# A minibinder for an Acetobacter monooxygenase family protein

The surface this binder covers is made of helices and a long loop, with charged side chains set among hydrophobic ones. It belongs to an antibiotic biosynthesis monooxygenase family protein from Acetobacter sp., and the binder is a helical chain of 80 residues.

Target sequence: MFVVMNRFKVIPDREQAFRSRWLDREITLKGVPGFMSIRFMKEDSHADHVPYASETQWVSRTAYENWRVSDAFRSAHKDVGTGEPLTLEKRETRFYDILKTVE

Starting binder: SYKKFSKKFKKLLKELEKLLDNSKDDELDDKKVLEILDEMLNEPPNEGLQDYFDLVDSPLLSPSKKKKILKELISIVKSQ

Predicted complex (target, then binder):
């Protein structure tokens, strides 16, 4: 199994706008081949940013990569916004192979 | 709106448009496109634009598909 972690340094005054863009995206993952789960998370705030993360779980790296180039992804993500930043930096993405799960 | 983007961002968008117009339909200089998009992402950070960077960086799309997607990006930005 394969995990994708995205991390965002959200500008404190922009949290509501940032969360609002995420509300519609959760629906578009439903039924995507190889998609398993998504978690959208907020960390404790810092002085100059609010750290957010998304965790998506996939059956494989290939399933994730196929989704990222799909028409379904592009249709759901075609809004580039107004040029006003919601985050202090580019989003950070890290990839993980799951070696073990304990439930 | 498009007017909210910086002068440097608008210049880079014009460079991207020129690069697309001057190449054959099934050809794309991926490296140059990625350089332009990366500079645009400094004016300022933009998650939606970063998604387009990732699409161009993918080996799974053909040059003609990447060009179609980039032309859609330019149209979306200009229509704001």
């Amino acid at each position: 199994m394969f995990v994708v972690m995205n991390r965002f340094k959200v500008i404190p005054d922009r949290e509501q706008a940032f969360r609002s863009r995420w509300l519609d995206r959760e629906i578009t993952l439903k039924g995507v081949p190889g998609f398993m789960s998504i978690r959208f998370m907020k960390e404790d705030s810092h002085a100059d940013h609010v750290p957010y993360a998304s965790e998506t779980q996939w059956v494989s790296r290939t399933a994730y990569e196929n989704w990222r180039v799909s028409d379904a992804f592009r249709s759901a993500h075609k809004d580039v916004g107004t040029g006003e930043p919601l985050t202090l930096e580019k989003r950070e993405t890290r990839f993980y192979d799951i070696l073990k799960t304990v439930e | 709106s498009y007017k909210k983007f910086s002068k440097k961002f608008k210049k880079l968008l014009k460079e991207l448009e020129k690069l697309l117009d001057n190449s054959k339909d099934d050809e794309l200089d991926d490296k140059k496109v990625l350089e332009i998009l990366d500079e645009m992402l400094n004016e300022p950070p933009n998650e939606g634009l970063q998604d387009y960077f990732d699409l161009v960086d993918s080996p799974l799309l053909s040059p003609s598909k990447k060009k179609k997607i980039l032309k859609e990006l330019i149209s979306i930005v200009k229509s704001q």

All structures and outcomes here are computer predictions, and none has been measured. Each mutant is made from, and compared with, the best design so far, called the reference. Changes come in pairs, so their individual roles can only be inferred.

## The arginine patch and the long loop

Against the target, N46K+D54Q makes for a worse predicted binder. The binder's D54 forms salt bridges with target R68 and R91, whereas neutral Q54 offers only hydrogen bonds to these and T93. N46 hydrogen-bonds to the backbone of target V80, but K46 finds no lasting partner. The binder also shifts on the surface, and either loss could be responsible.

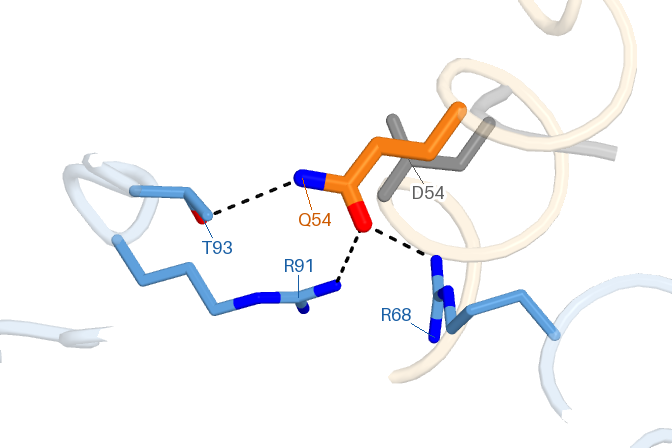
D54Q beside target R68, R91 and T93, with the old side chain gray, the new one orange and the target's residues blue. In every panel, a dashed line is a polar contact in that particular model; the discussion ignores those that don't recur across predictions.

With P45R+L49H, predicted binding goes down sharply. The binder's P45 rests against target E89, while R45 only grazes E84 and P85. H49 sits closer against target V80 than leucine does, but neighboring P44 and N46 lose their holds on target P85 and V80. Proline's rigid ring may help shape this binder loop.

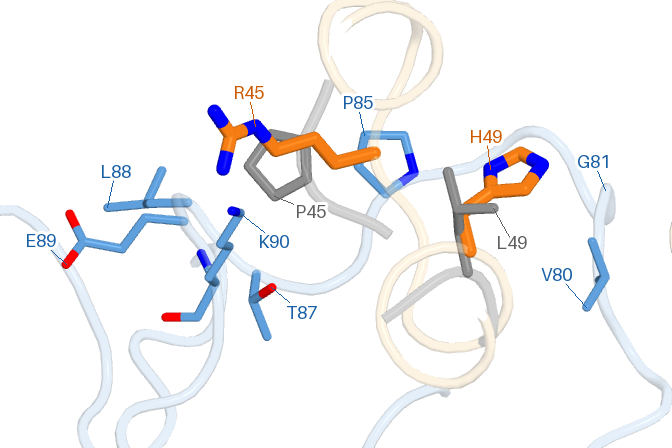
P45R+L49H with target V80, P85 and E89.

With D54W+I69E in place, modelled binding is weaker than for the reference. Tryptophan lies against target R68, R91 and T93 but cannot balance the arginines' charge. E69 keeps isoleucine's contact with target R74 and adds a salt bridge, which apparently does not make up for the losses.

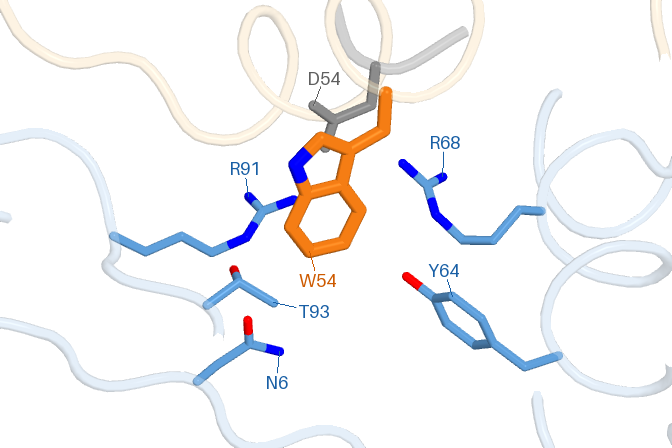
D54W among target R68, R91 and T93.

D51E+I76N leaves predicted affinity about as it is. The binder's D51 pairs with target R68 and R91 and touches F73. The longer glutamate keeps the R68 bridge but lies along target A72, S75 and A76, near the like charge of D71. N76 largely gives up isoleucine's contact with target K78. Retaining an acid at 51 may be what makes this rearrangement tolerable.

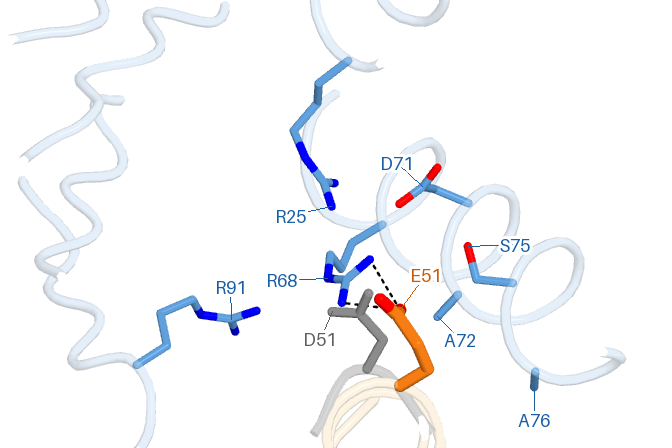
D51E with target R68, D71, A72 and R91.

E47N+K65A makes for a far worse predicted binder, one that cannot be placed on the target with confidence. In the reference, E47 pairs with target R25 and K65 with target D71. Neither replacement is charged, so the mutant plausibly loses anchors in separate parts of the site.

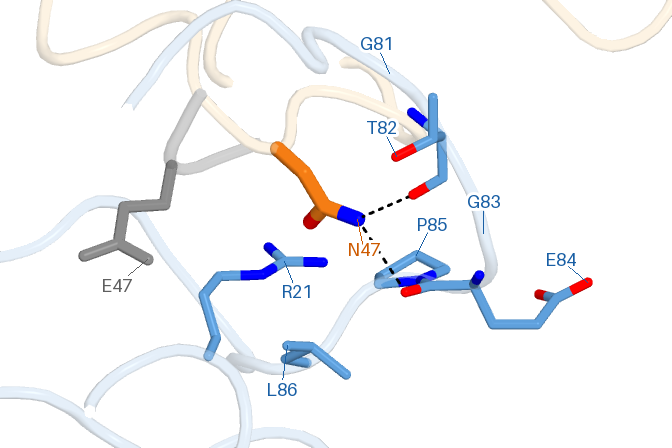
E47N with target R21 and the loop from G81 to L86.

Predicted binding falls with L61F+I76K. F61 touches target V69 just as leucine does. K76 stays against target K78, hydrogen-bonds to its backbone and reaches V80. Elsewhere, the binder's K65 loses its bridge to target D71, and I69 leaves R74. Loosening of this helix may contribute, although the K65 bridge is also missing in the tolerated D51E+I76N.

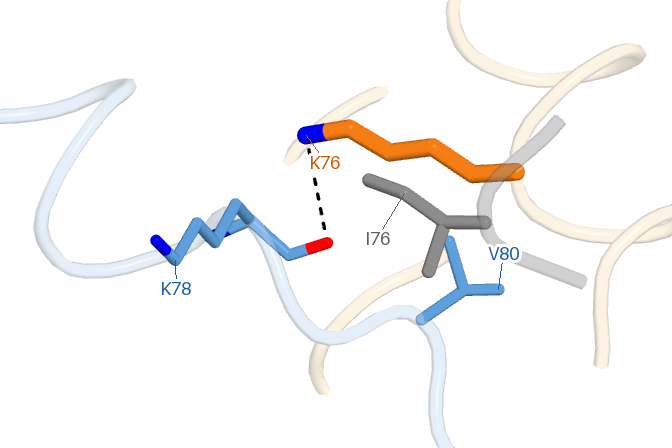
I76K beside target K78 and V80.

## The glycine-rich turn and the central helix

With F5M+P44H in place, modelled binding is stronger, and this mutant becomes the reference. The binder's F5 lies against target T82 and G83, and M5 keeps the T82 contact. H44 preserves proline's contact with target P85, touches T82 and hydrogen-bonds to the backbone of G81. The binder's N46 moves its hydrogen bond from target V80 to G81. Glycine leaves the backbone accessible, so polar side chains plausibly suit this turn, though the methionine may share the credit.

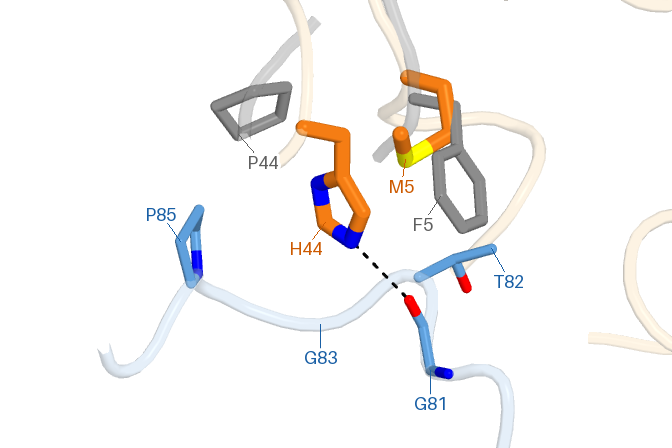
F5M+P44H around target G81, T82, G83 and P85.

S1D+P45R greatly weakens predicted affinity. D1 keeps serine's backbone-to-backbone hydrogen bond with target T82 but loses another bond to that residue. R45 leaves target P85, reaching L88 and the backbone of T87. Meanwhile, the binder's D51 loses the bridge it makes to target R25 in the new reference. Both mutants with P45R fare badly, suggesting that proline is worth more than arginine's new contacts.

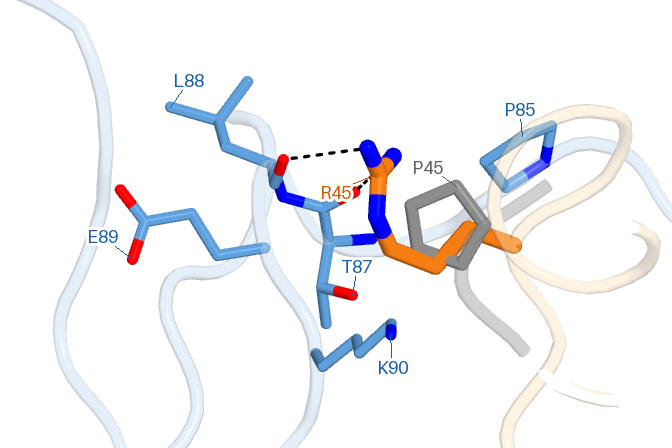
P45R along target P85, T87, L88 and E89.

L55M+K68E makes for a better predicted binder, and both changes are carried into the reference. L55 touches target V69, whereas the longer, flexible methionine settles against F73 and R74. An aromatic ring and an arginine's hydrocarbon stem are good partners for it. Binder position 68 has no persistent contact before or after, but its added negative charge could favor this basic surface from a distance.

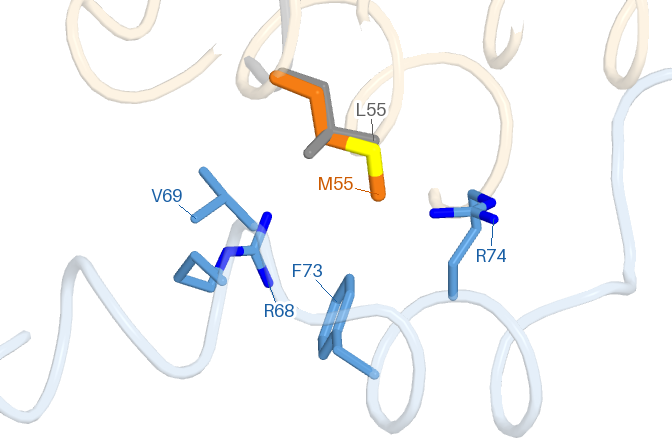
L55M among target V69, F73 and R74.

With H44N+D54N, predicted binding goes down. In the current reference, H44 hydrogen-bonds to the backbones of target G81 and G83; asparagine keeps the G83 bond and the contact with P85. N54 is nearly the same shape as aspartate, yet hardly engages target R68 or R91. This suggests that charge matters at 54, although the lost G81 bond may also count.

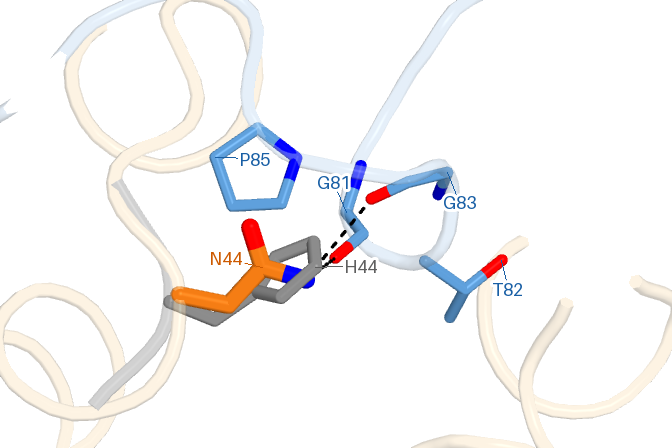
H44N beside target G81, G83 and P85.

## The charged core

With E47R+I69K in place, modelled binding is far weaker than for the reference, and no reliable arrangement emerges. The binder's E47 sits against target F8 and pairs with R25, while I69 lies against target R74. Both changes bring positive charge to sites facing arginines, making repulsion a likely explanation.

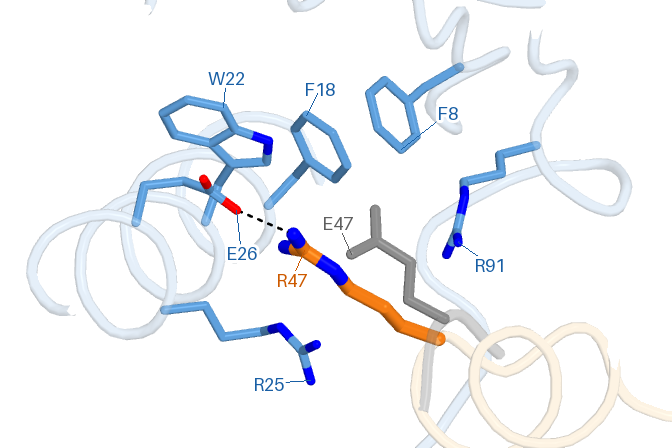
E47R with target F8, R25 and R91.

Q50R+D54R sharply lowers predicted affinity, again leaving the binder's placement uncertain. Q50 normally lies along target K90 and R91 and hydrogen-bonds to the R91 backbone, while D54 pairs with R68 and R91. The mutant probably trades attraction for repulsion in this basic cluster.

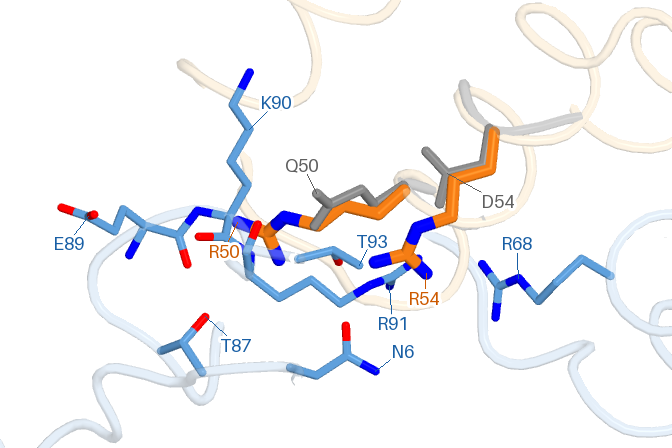
Q50R+D54R laid onto the reference pose, near target R68, K90 and R91.

## The hydrophobic contacts and the rim of the core

S58H+L73V makes for a worse predicted binder. H58 meets target V69, which serine only brushes, and the smaller V73 still reaches target V80. However, the binder's N46, Y52 and L60 lose contact with target V80, R74 and E65, respectively. The changed positions do not explain the result directly; the wider fit may suffer.

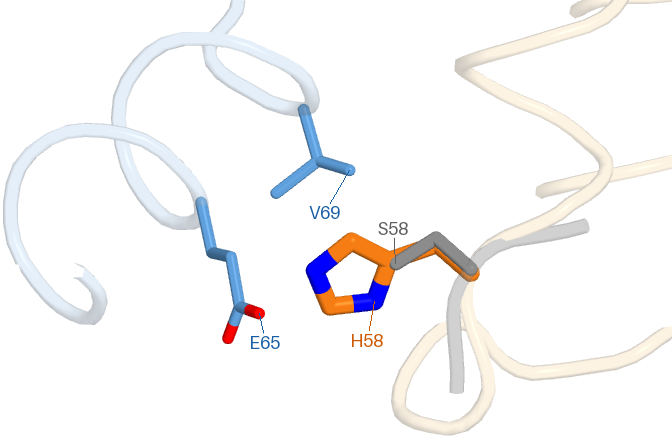
S58H beside target E65 and V69.

Predicted binding drops steeply with D51Y+I69V. In this reference, D51 bridges target R25, R68 and R91. Tyrosine hydrogen-bonds to R25 and lies against target F73 and H77, but supplies no charge. Since V69 still touches target R74, the missing acid is the likelier cause.

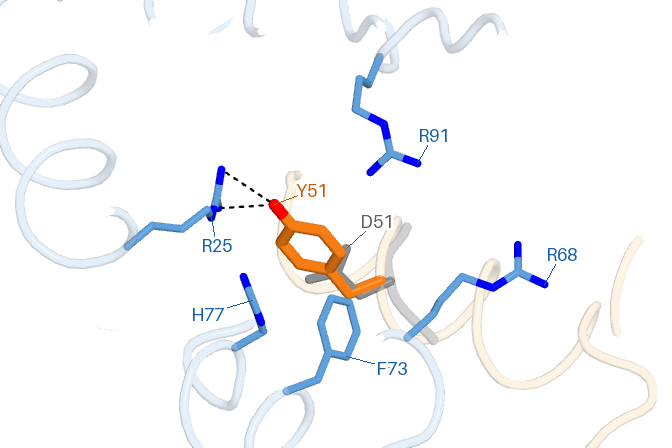
D51Y among target R25, R68, F73, H77 and R91.

With M5N+I76W in place, modelled binding is weaker than for the reference. N5 loses methionine's contact with target T82, and the binder's S1 loses its backbone bond there too. Bulky W76 meets target D79 instead of V80, isoleucine's partner in this reference. Both changes give up nonpolar contacts with the long loop, which may explain the decline.

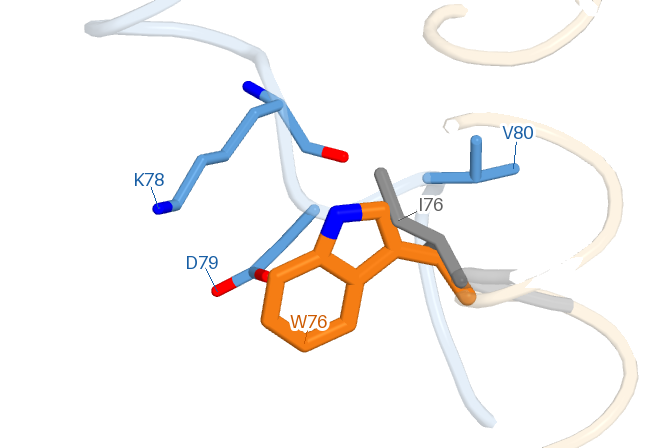
I76W beside target K78, D79 and V80.

Q50D+L73F weakens predicted affinity. D50 keeps the hydrogen bond to the target's R91 backbone but loses contact with K90 and forms no salt bridge. The binder's new phenylalanine touches target V80 as leucine does, while N46 slips off that valine. An acid near a basic patch seems to help only if suitably placed.

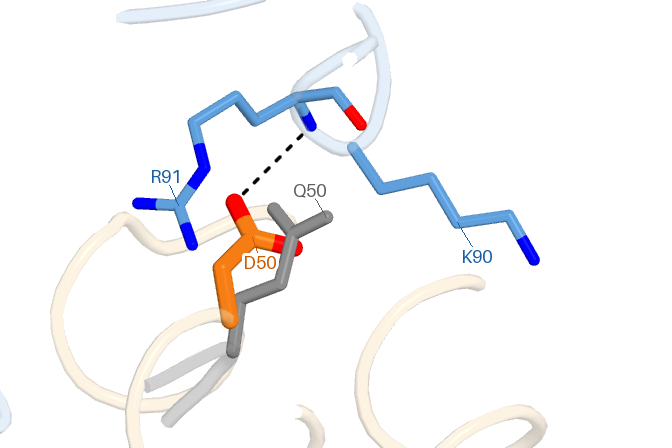
Q50D beside target K90 and R91.

M5K+Q50R makes for a worse predicted binder. K5 leaves target T82 to hydrogen-bond with the G81 backbone. R50 keeps the bond to the R91 backbone and adds one to target T93, but brings like charges together. The binder's E47 also switches its salt bridge from target R25 to R91. The new hydrogen bonds apparently fail to offset these disturbances.

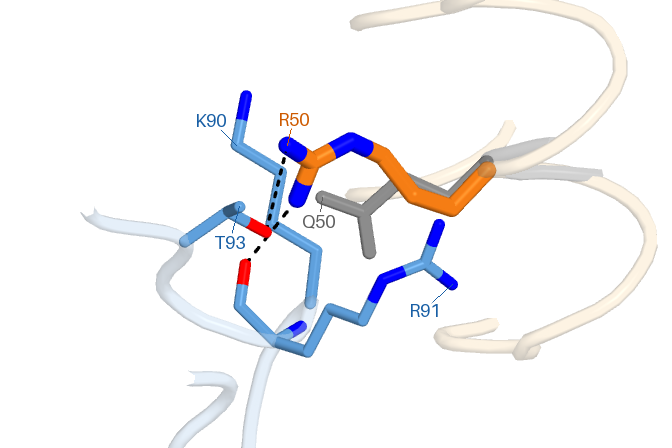
Q50R with target K90, R91 and T93.

With D51S+L60D, predicted binding goes down a long way. Serine touches target F73 and H77 but loses aspartate's bridges to R25, R68 and R91. L60 lies against target E65 and V69, whereas D60 gives up that packing and puts a negative charge near E65. Both changes plausibly hurt.

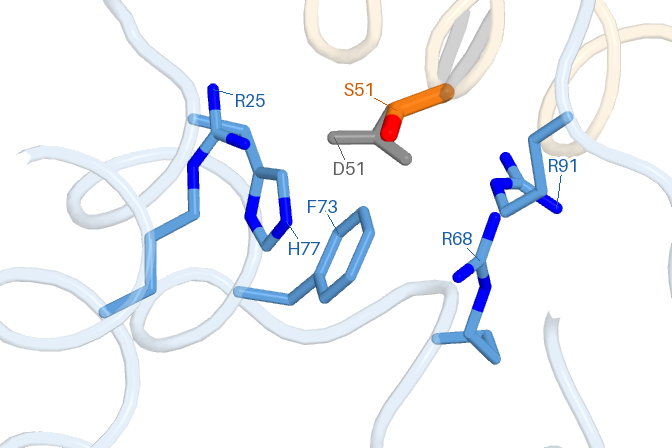
D51S among target R25, R68, F73, H77 and R91.

## What the target wants

The best design carries F5M+P44H+L55M+K68E. It is predicted to bind far better than the starting design, with a confidently modelled interface.

Final binder: SYKKMSKKFKKLLKELEKLLDNSKDDELDDKKVLEILDEMLNEHPNEGLQDYFDMVDSPLLSPSKKKEILKELISIVKSQ

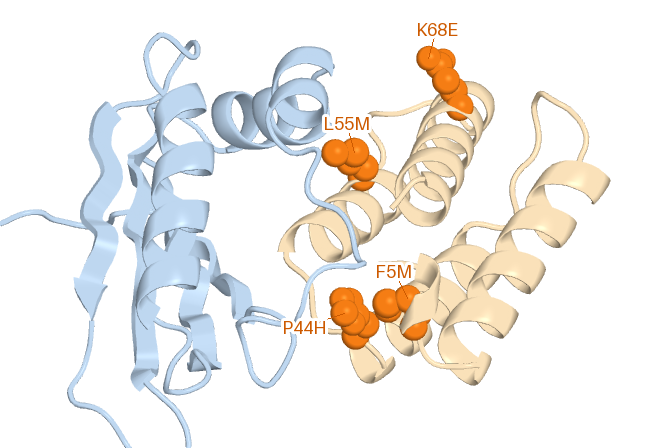
The final complex, with the target pale blue, the binder pale orange and the side chains that differ from the start as orange spheres.

Above all, the predictions favor acids at binder positions 47, 51 and 54, facing target R25, R68 and R91. Every mutant that removes one of these charges does worse, while glutamate at 51 is tolerated in the starting background. Beside them, neutral Q50 is preferred to arginine or aspartate.

Along the target's long loop, the models favor H44 and N46 for hydrogen bonds to the backbone around G81, proline at 45 against P85 and E89, and methionine at 5 against T82. They also favor nonpolar side chains of moderate size elsewhere: M55 against target F73 and R74, L60 and L61 against V69, I69 against R74, and L73 and I76 against V80, though asparagine is tolerated at 76 in the starting background. At the edges, the binder's D38, K65 and E72 pair with target K90, D71 and R74. E68 comes with a predicted gain, but its own share is unknown.

The predictions argue against positive charges facing the target's arginines, arginine in place of P45, an acid beside target E65, and bulky aromatics in place of the central aspartates. A new contact is rarely a good exchange for disturbing that charged core.